# Designing a minibinder against chemotaxis protein CheA

The target is chemotaxis protein CheA from Aquisphaera, possibly a single domain of it.

Target sequence: MAVSDANSDMFREMFFEEARELLETLDSGLSGDGPPGDSPKRWDPVYRAAHSLKGAAAMVGLAGISQQALAMEKALGQLRTGAAAWGAEISQSLGGQRARLVELIDDEEKRFRAP

Starting binder: SDDEIKALLAEFLELLEDFAENPEDSDLSPEELLEFLEELFKKAKDDEDARDQVQFAAKFFFRVAAQVISDEDDRRR

Here is the predicted structure of the unmutated complex.
Amino acid sequence: MAVSDANSDMFREMFFEEARELLETLDSGLSGDGPPGDSPKRWDPVYRAAHSLKGAAAMVGLAGISQQALAMEKALGQLRTGAAAWGAEISQSLGGQRARLVELIDDEEKRFRAP
Amino acid sequence: SDDEIKALLAEFLELLEDFAENPEDSDLSPEELLEFLEELFKKAKDDEDARDQVQFAAKFFFRVAAQVISDEDDRRR
């Protein structure tokens, strides 16, 4: 589904508000030893945040952000299913991906709010 | 009127919840839900309290639509 031009500013505003919340969830979940809990399902809220960000970015036509969120979603999916385990290499890789995602979102928000 | 807008908003939210449960089998499309939402904004344009309520519903619509798009993308992979 693509939003019409008449509503695009409203939905882009909603995107940046929602993205802020989803990035907070990603940041919190990727900190330290990861989210609370003893099983791979502890990653579900972090996985869902990336999943939601992917769809939200796609809806407002921000394909680069959606593609970066997809990359994070795939890695988080492996943690969520237990196919991968939290450790230094994965933590560093996802940290870099989150930093790239933040950069992309900041750049698009600056363009949206510029005169 | 405030009562009219509240009734339409309740109807919109009910339709949106039904859509979110089973988007593929829904009688409604996201485009039709967006048209309903646009009509709500028109009716609420001169009533600040009503406009705030419709904006809240628009956020809910946004989150549902984002989830549906992301789930559809997963199915295509």
């Amino acid at each position: 589904m693509a939003v019409s031009d008449a509503n695009s500013d409203m939905f882009r505003e909603m995107f940046f508000e929602e993205a802020r919340e989803l990035l907070e969830t990603l940041d919190s979940g990727l900190s330290g030893d990861g989210p609370p809990g003893d099983s791979p399902k502890r990653w579900d809220p972090v996985y869902r945040a990336a999943h939601s960000l992917k769809g939200a970015a796609a809806m407002v036509g921000l394909a680069g952000i959606s593609q970066q969120a997809l990359a994070m979603e795939k890695a988080l999916g492996q943690l969520r299913t237990g196919a991968a385990a939290w450790g230094a290499e994965i933590s560093q890789s996802l940290g870099g991906q989150r930093a790239r995602l933040v950069e992309l979102i900041d750049d698009e928000e600056k363009r949206f709010r510029a005169p | 009127s405030d009562d009219e807008i509240k009734a339409l908003l309740a109807e919109f939210l009910e339709l949106l919840e039904d859509f979110a449960e089973n988007p593929e089998d829904s009688d409604l499309s996201p485009e039709e839900l967006l048209e309903f939402l646009e009509e709500l904004f028109k009716k609420a344009k001169d009533d600040e309290d009503a406009r705030d309520q419709v904006q809240f519903a628009a956020k809910f619509f946004f989150r549902v639509a984002a989830q549906v798009i992301s789930d559809e993308d997963d199915r295509r992979r």

All structures and outcomes here come from computational predictions, not from measurements of binding.

## Phe62 to Ile

What happens when the binder's Phe62 becomes Ile?

Computed binding goes down sharply. Phe62, on the third helix, packs against the target's Phe11, Met14, Phe15, Glu18, Ala56 and Met59, whereas the Ile candidate has no reliable placement. A smaller, branched side chain probably cannot fill this largely hydrophobic pocket as a flat ring does.

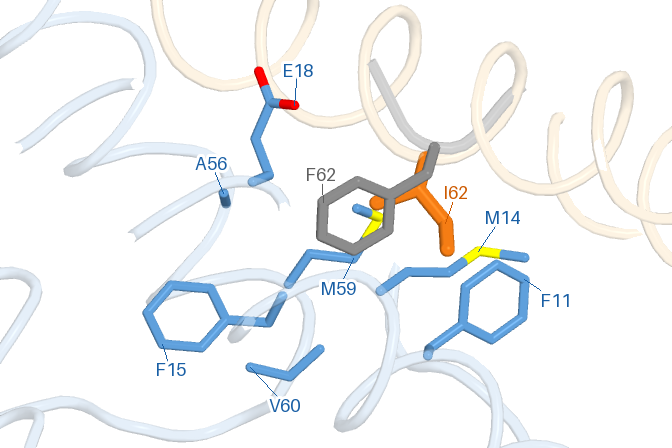
Phe62 (gray) to Ile (orange), overlaid on the earlier pose, with target residues including Phe11, Met14 and Phe15 in blue. Throughout, dashed lines are the polar contacts of just the one model drawn; some don't hold up in repeat predictions, and the text doesn't count them.

## Phe62 to Trp

How does a larger ring fare at the same position?

The modelled interface deteriorates severely, and the binder cannot be positioned with confidence. Trp is aromatic like Phe, but its double ring may be too bulky for the pocket.

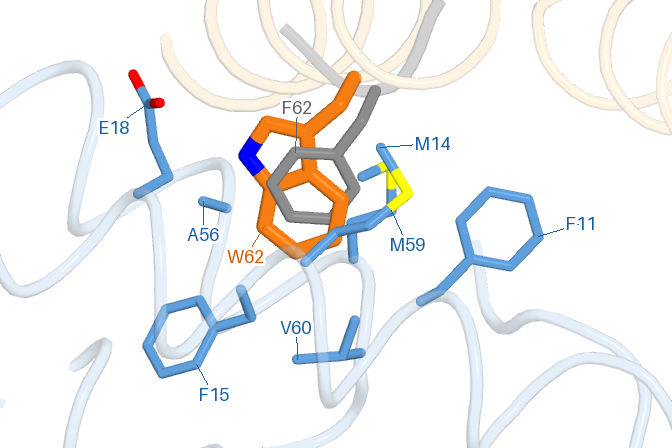
Phe62 to Trp, with the target's Phe11, Phe15 and Met59.

## Phe62 to Ile and Asp74 to Ala

What comes of pairing Ile62 with Ala74?

Computed binding drops steeply, leaving no dependable pose. Ala cannot form Asp74's hydrogen bond to the target's His51 or its salt bridge to Lys54, though it removes a like charge near the target's Glu73. Ile62 alone already causes a large loss, so Ala74's effect is hidden.

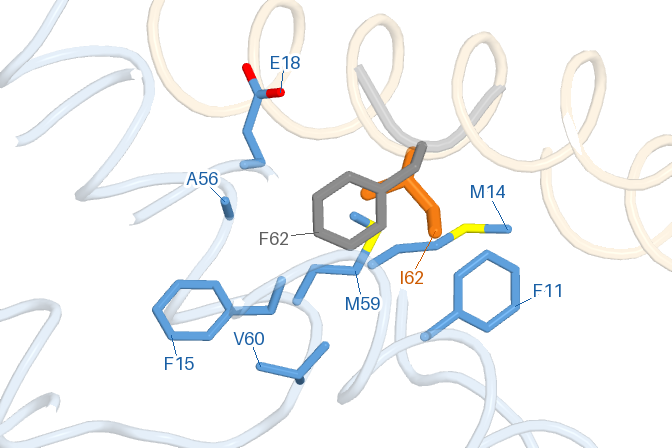
Phe62 to Ile, overlaid on the earlier pose near the target's Phe11 and Met14.

## Glu38 to Thr, Ala65 to Val, Ile69 to Leu and Ser70 to Gln

How does the binder respond to these mutations across two helices?

Its modelled interface deteriorates greatly, and the placement becomes uncertain. In the working design, Glu38 hydrogen-bonds to the target's Asn7, Ala65 and Ile69 rest on its Met59, and Ser70 hydrogen-bonds to its His51 and Lys54. The larger Val and Gln might crowd these contacts, but no mutation can be singled out.

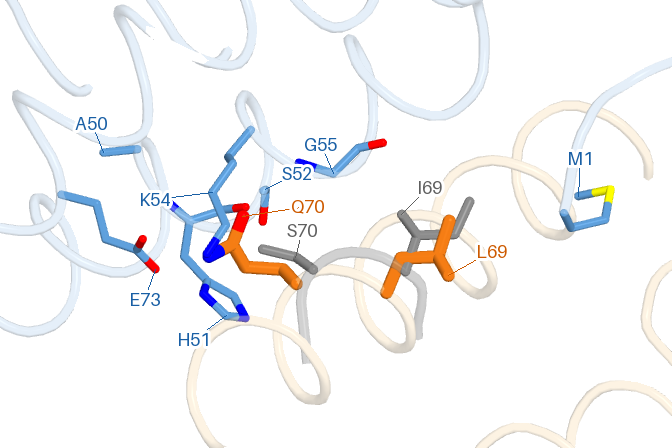
Ser70 to Gln and Ile69 to Leu, overlaid on the earlier pose near the target's His51, Lys54 and Gly55.

## Ala66 to Val

What do two extra methyl groups do at binder position 66?

Computed binding goes down by a wide margin, with no trustworthy pose. Ala66 lies against the target's Ala56. Two such small side chains let helices approach closely, and branched Val probably holds them apart.

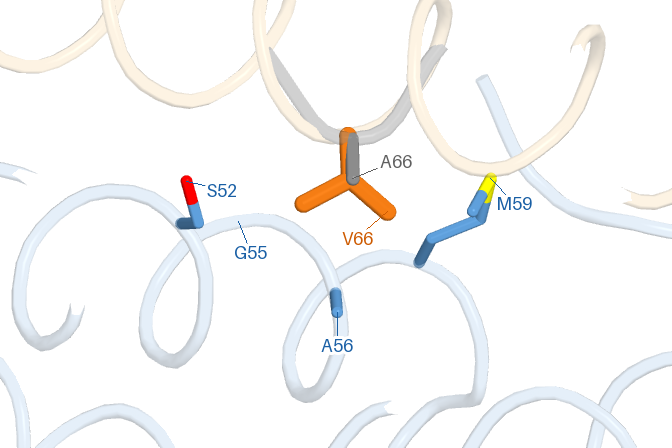
Ala66 to Val, overlaid on the earlier pose beside the target's Gly55 and Ala56.

## Glu38 to Asp and Phe62 to Tyr

What follows from shortening one side chain and adding a hydroxyl to another?

The modelled interface deteriorates badly and no longer has a well-defined arrangement. Asp has less reach than Glu toward the target's Asn7, while Tyr brings a polar group to the mostly nonpolar pocket around binder position 62. Either could contribute.

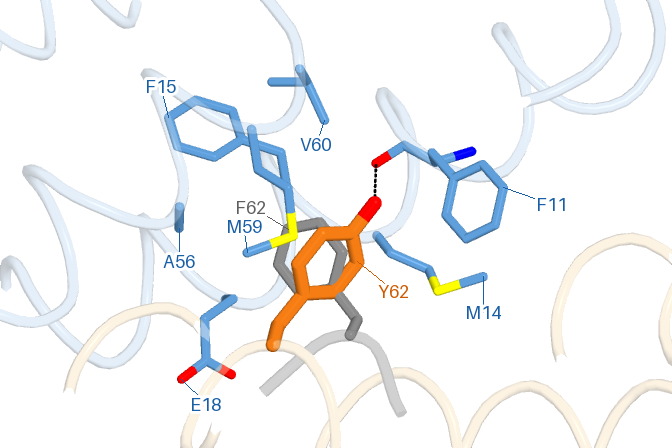
Phe62 to Tyr, with the target's Phe15, Glu18 and Ala56.

## Ala66 to Val, Ile69 to Leu, Ser70 to Thr and Arg77 to Tyr

How do these mutations toward the binder's C-terminus fare together?

Computed binding goes down heavily, and the pose is unresolved. Val66, facing the target's Ala56, could account for this by itself. That leaves little to learn about replacing Ile69 on the target's Met59, Ser70 on its His51 or Arg77 on its Leu70.

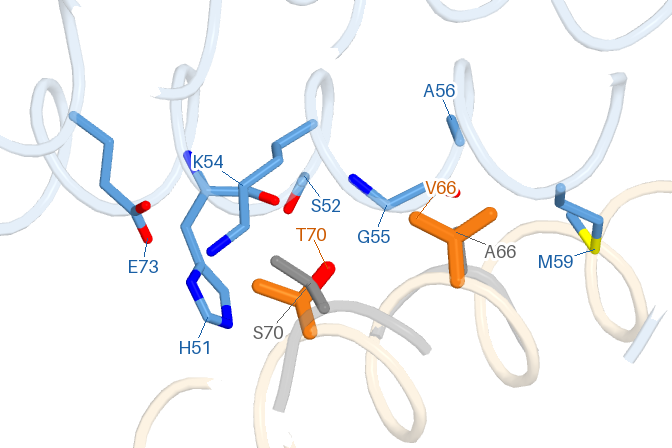
Ser70 to Thr and Ala66 to Val, overlaid on the earlier pose near the target's His51 and Ala56.

## Arg77 to Asn

What if the binder's last residue becomes neutral?

Computed binding goes up, and this candidate becomes the working design. Arg77 touches the target's Leu70 but holds a positive charge near its Lys54 and Lys74. Asn77 makes no lasting contact, while the binder's Asp73 gains packing against the target's Lys54. Relief from repulsion likely outweighs the lost contact.

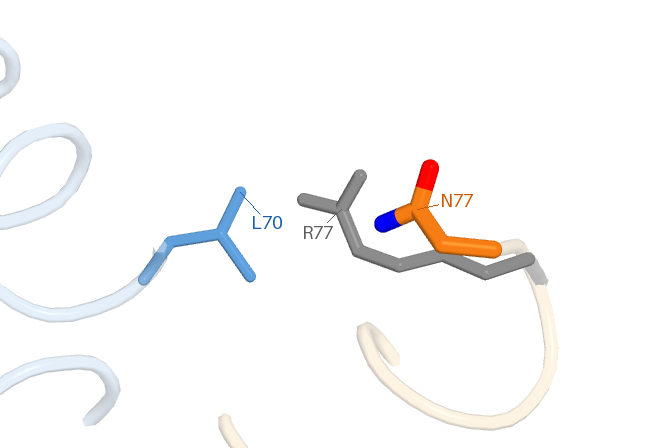
Arg77 to Asn, with the target's Leu70.

## Glu38 to Asp and Phe62 to Ile

How does this pair behave with Asn77 in place?

The modelled interface deteriorates drastically, with no credible placement. Asp38 shortens the hydrogen-bonding partner of the target's Asn7, but the likelier cause is losing the Phe62 ring from the pocket, as in the earlier single mutation.

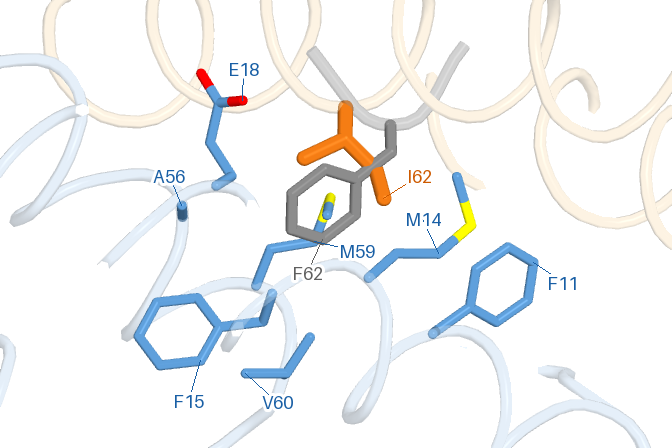
Phe62 to Ile, with the target's Phe11, Met14 and Phe15.

## Lys59 to Leu

What is the effect of a hydrophobic residue at binder position 59?

Computed binding goes down a long way. Lys59 does two jobs: its carbon chain lies on the target's Met14, and its charged tip pairs with the target's Glu17. Leu loses the salt bridge and only grazes Met14, which suggests that both length and charge matter.

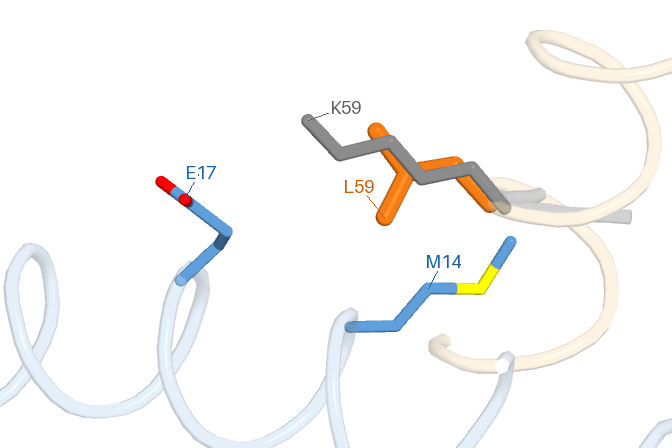
Lys59 to Leu, with the target's Met14 and Glu17.

## Pro30 to Arg and Glu38 to Asp

Where do these mutations in the second helix lead?

The modelled interface improves, and both join the working design. Arg30 packs on the target's Met1 as Pro did, and Asp38 keeps the hydrogen bond to its Asn7, so the contacts do not explain the gain. Asp38 is evidently tolerated here, pointing to position 62 in the earlier pairs that included it.

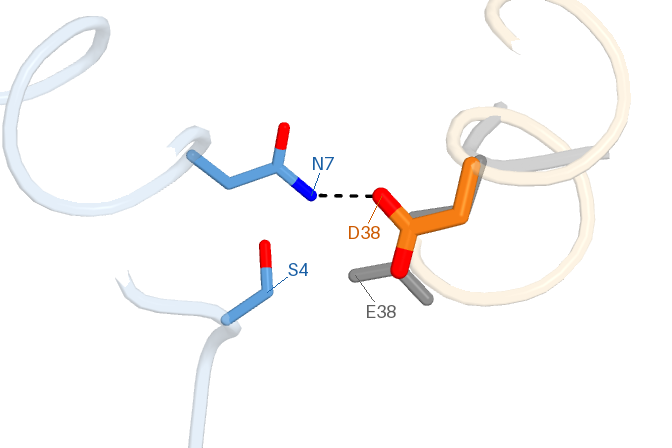
Glu38 to Asp, with the target's Ser4 and Asn7.

## Arg76 to Asn

What happens when the binder's Arg76 loses its charge?

Computed binding stays about level, and Arg76 is retained. Neither residue makes steady contact with the target. Unlike Arg77, this arginine seems to have no nearby target charge to repel.

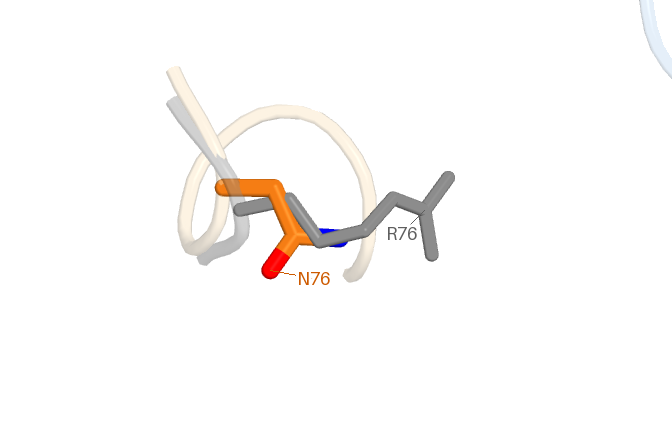
Arg76 to Asn, with no target residue close enough to draw.

## Phe41 to Met, Asp71 to His, Asp73 to Trp and Asn77 to Tyr

What results when Met and three ring-bearing residues enter together?

Computed binding plunges, and the binder's position becomes unreliable. The candidate replaces Phe41 on the target's Met10, Asp71 at its His51, Asp73 at its Lys54, and Asn77, which only brushes its Leu70. Removing two acids beside a basic patch is a plausible cause, though unproven.

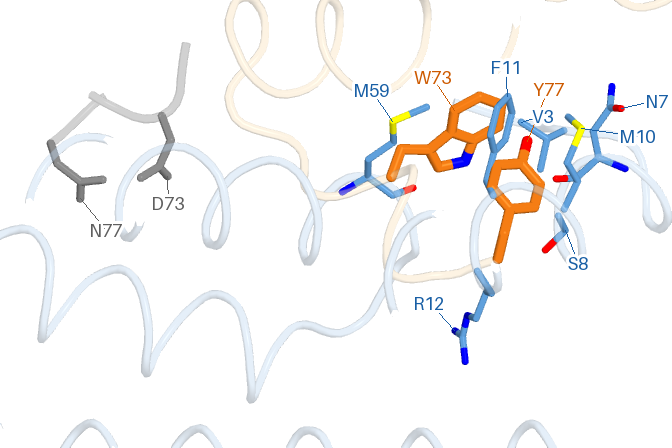
Asp73 to Trp and Asn77 to Tyr, overlaid on the earlier pose, with the target's Asn7, Met10 and Phe11.

## Leu33 to Met

How does this hydrophobic swap in the second helix turn out?

The modelled interface is essentially unchanged, so Leu33 stays. Neither side chain consistently touches the target, which probably explains the indifference.

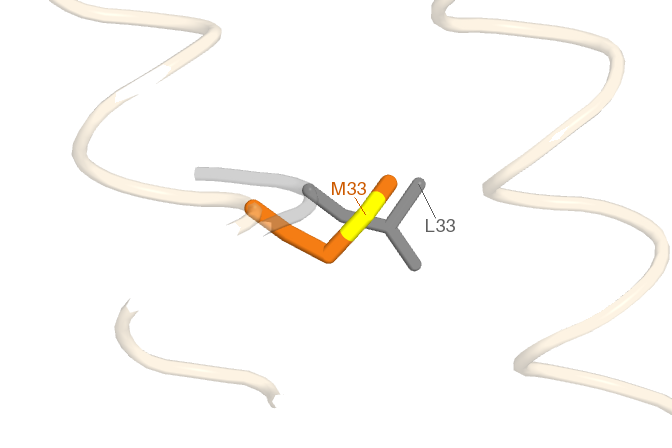
Leu33 to Met, with no target residue within drawing range.

## Ala65 to Tyr

What does an aromatic ring do at binder position 65?

Computed binding goes down dramatically, and no convincing pose emerges. Ala65 packs against the target's Met59, apparently in a space too tight for Tyr.

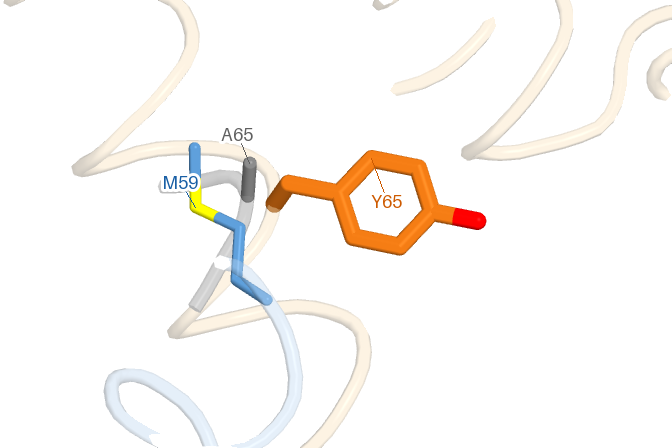
Ala65 to Tyr, with the target's Met59.

## Phe41 to Asn, Gln55 to Met, Phe62 to Tyr and Asn77 to Trp

What is the net effect of this set?

The modelled interface deteriorates. Asn41 gives up Phe's packing on the target's Met10 and only skims its Asn7, while the binder's Met55 settles onto Met10, which Gln scarcely reached. Tyr62 gains a hydrogen bond to the target's Glu18 but loses its Ala56. Trp77 packs on the target's Leu70 and Lys74. The new contacts apparently fail to offset the losses, though the cost cannot be assigned to one mutation.

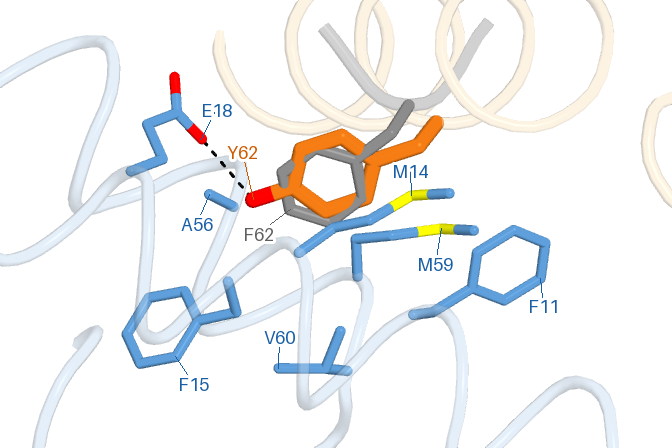
Phe62 to Tyr, with the target's Glu18, Ala56 and Met59.

## Phe62 to Ile and Ser70 to Met

How does Ile62 fare alongside Met70?

Computed binding falls far below that of the working design, without a secure pose. Besides losing the ring at position 62, the binder loses the Ser70 hydroxyl that hydrogen-bonds to the target's His51. Ile62 could explain the result alone.

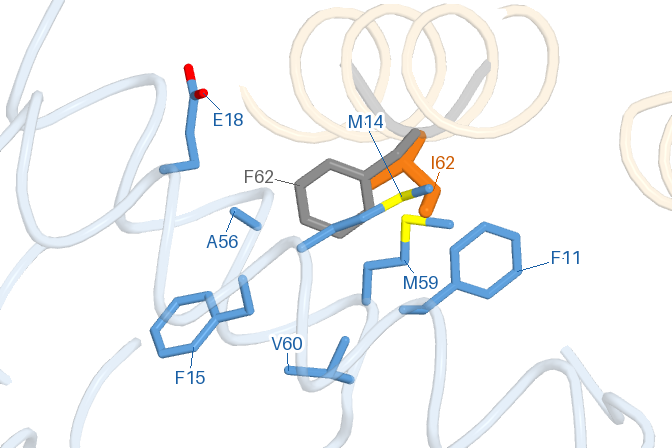
Phe62 to Ile, overlaid on the earlier pose among the target's Phe11, Phe15 and Met59.

## Leu13 to Glu, Asn22 to His, Ala66 to Ser and Gln67 to Glu

What happens when these four polar residues are introduced?

Computed binding goes up, and all four are carried forward. Glu67 keeps Gln's hydrogen bond to the target's His51 and adds one to its Ser52. Ser66, still small, stays against the target's Ala56 but no longer packs on its Gly55. Binder positions 13 and 22 make no stable target contact before or after. The added hydrogen bond may help, but the gain belongs to the set.

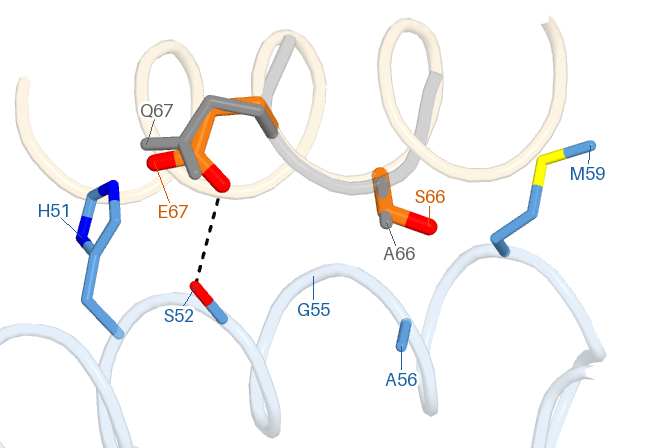
Ala66 to Ser and Gln67 to Glu, with the target's His51, Ser52 and Ala56.

## Leu34 to Met, Phe62 to Tyr, Arg63 to Asp and Asp74 to Glu

How does this combination compare with the working design?

The modelled interface deteriorates, so it is not adopted. Met34 keeps the target's Phe11 but loses its Val3, and Tyr62 again trades packing on the target's Ala56 for a hydrogen bond to its Glu18. Asp63 forfeits Arg's salt bridge to that glutamate. Glu74 loses Asp's bonds to the target's His51 and Lys54 while remaining near its like-charged Glu73.

Elsewhere, the binder's Lys59, Glu67 and Ser70 lose polar links to the target's Glu17, Ser52 and His51, respectively. Ile69 gains packing on the target's Gly55 and Ala58, and Ser70 bonds to the Gly55 backbone. The helix may have shifted, weakening its polar network.

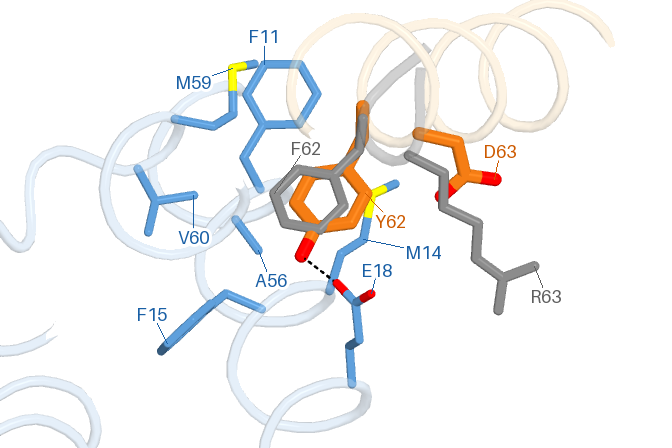
Phe62 to Tyr and Arg63 to Asp, with the target's Phe15, Glu18 and Ala56.

## The resulting design

The best design carries Leu13 to Glu, Asn22 to His, Pro30 to Arg, Glu38 to Asp, Ala66 to Ser, Gln67 to Glu and Arg77 to Asn. Its computed binding is far above that of the starting binder, and its interface is predicted with confidence.

Final sequence: SDDEIKALLAEFEELLEDFAEHPEDSDLSREELLEFLDELFKKAKDDEDARDQVQFAAKFFFRVASEVISDEDDRRN

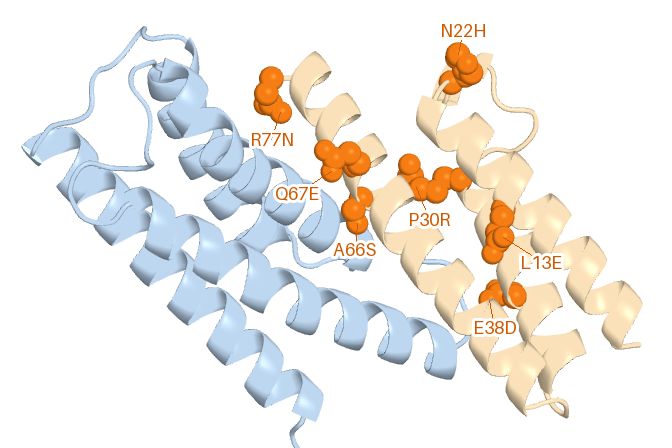
The final complex, with the target pale blue, the binder pale orange and side chains that differ from the start as orange spheres.

## What this target wants from a binder

The predictions favor Phe at binder position 62, in the pocket formed by the target's Phe11, Met14, Phe15, Ala56 and Met59. Ile and Trp each cause large computed losses, and Tyr appears only in candidates that fare worse. Nearby, small side chains are preferred: Ala at 65 and Ala or Ser at 66, avoiding Tyr65 and Val66. The binder's Leu34, Phe41, Phe61 and Ile69 extend the hydrophobic contact, although none is tested alone.

Around this core, the models favor complementary polar groups. The binder's Lys59 and Arg63 pair with the target's Glu17 and Glu18, with the clearest evidence for Lys59, and Asp38 hydrogen-bonds to the target's Asn7. The binder's Glu67, Ser70, Asp71, Asp73 and Asp74 supply the acids and hydroxyl that engage the target's His51, Ser52 and Lys54. At the binder's C-terminus, neutral Asn is predicted to serve better than a positive charge beside the target's Lys54 and Lys74.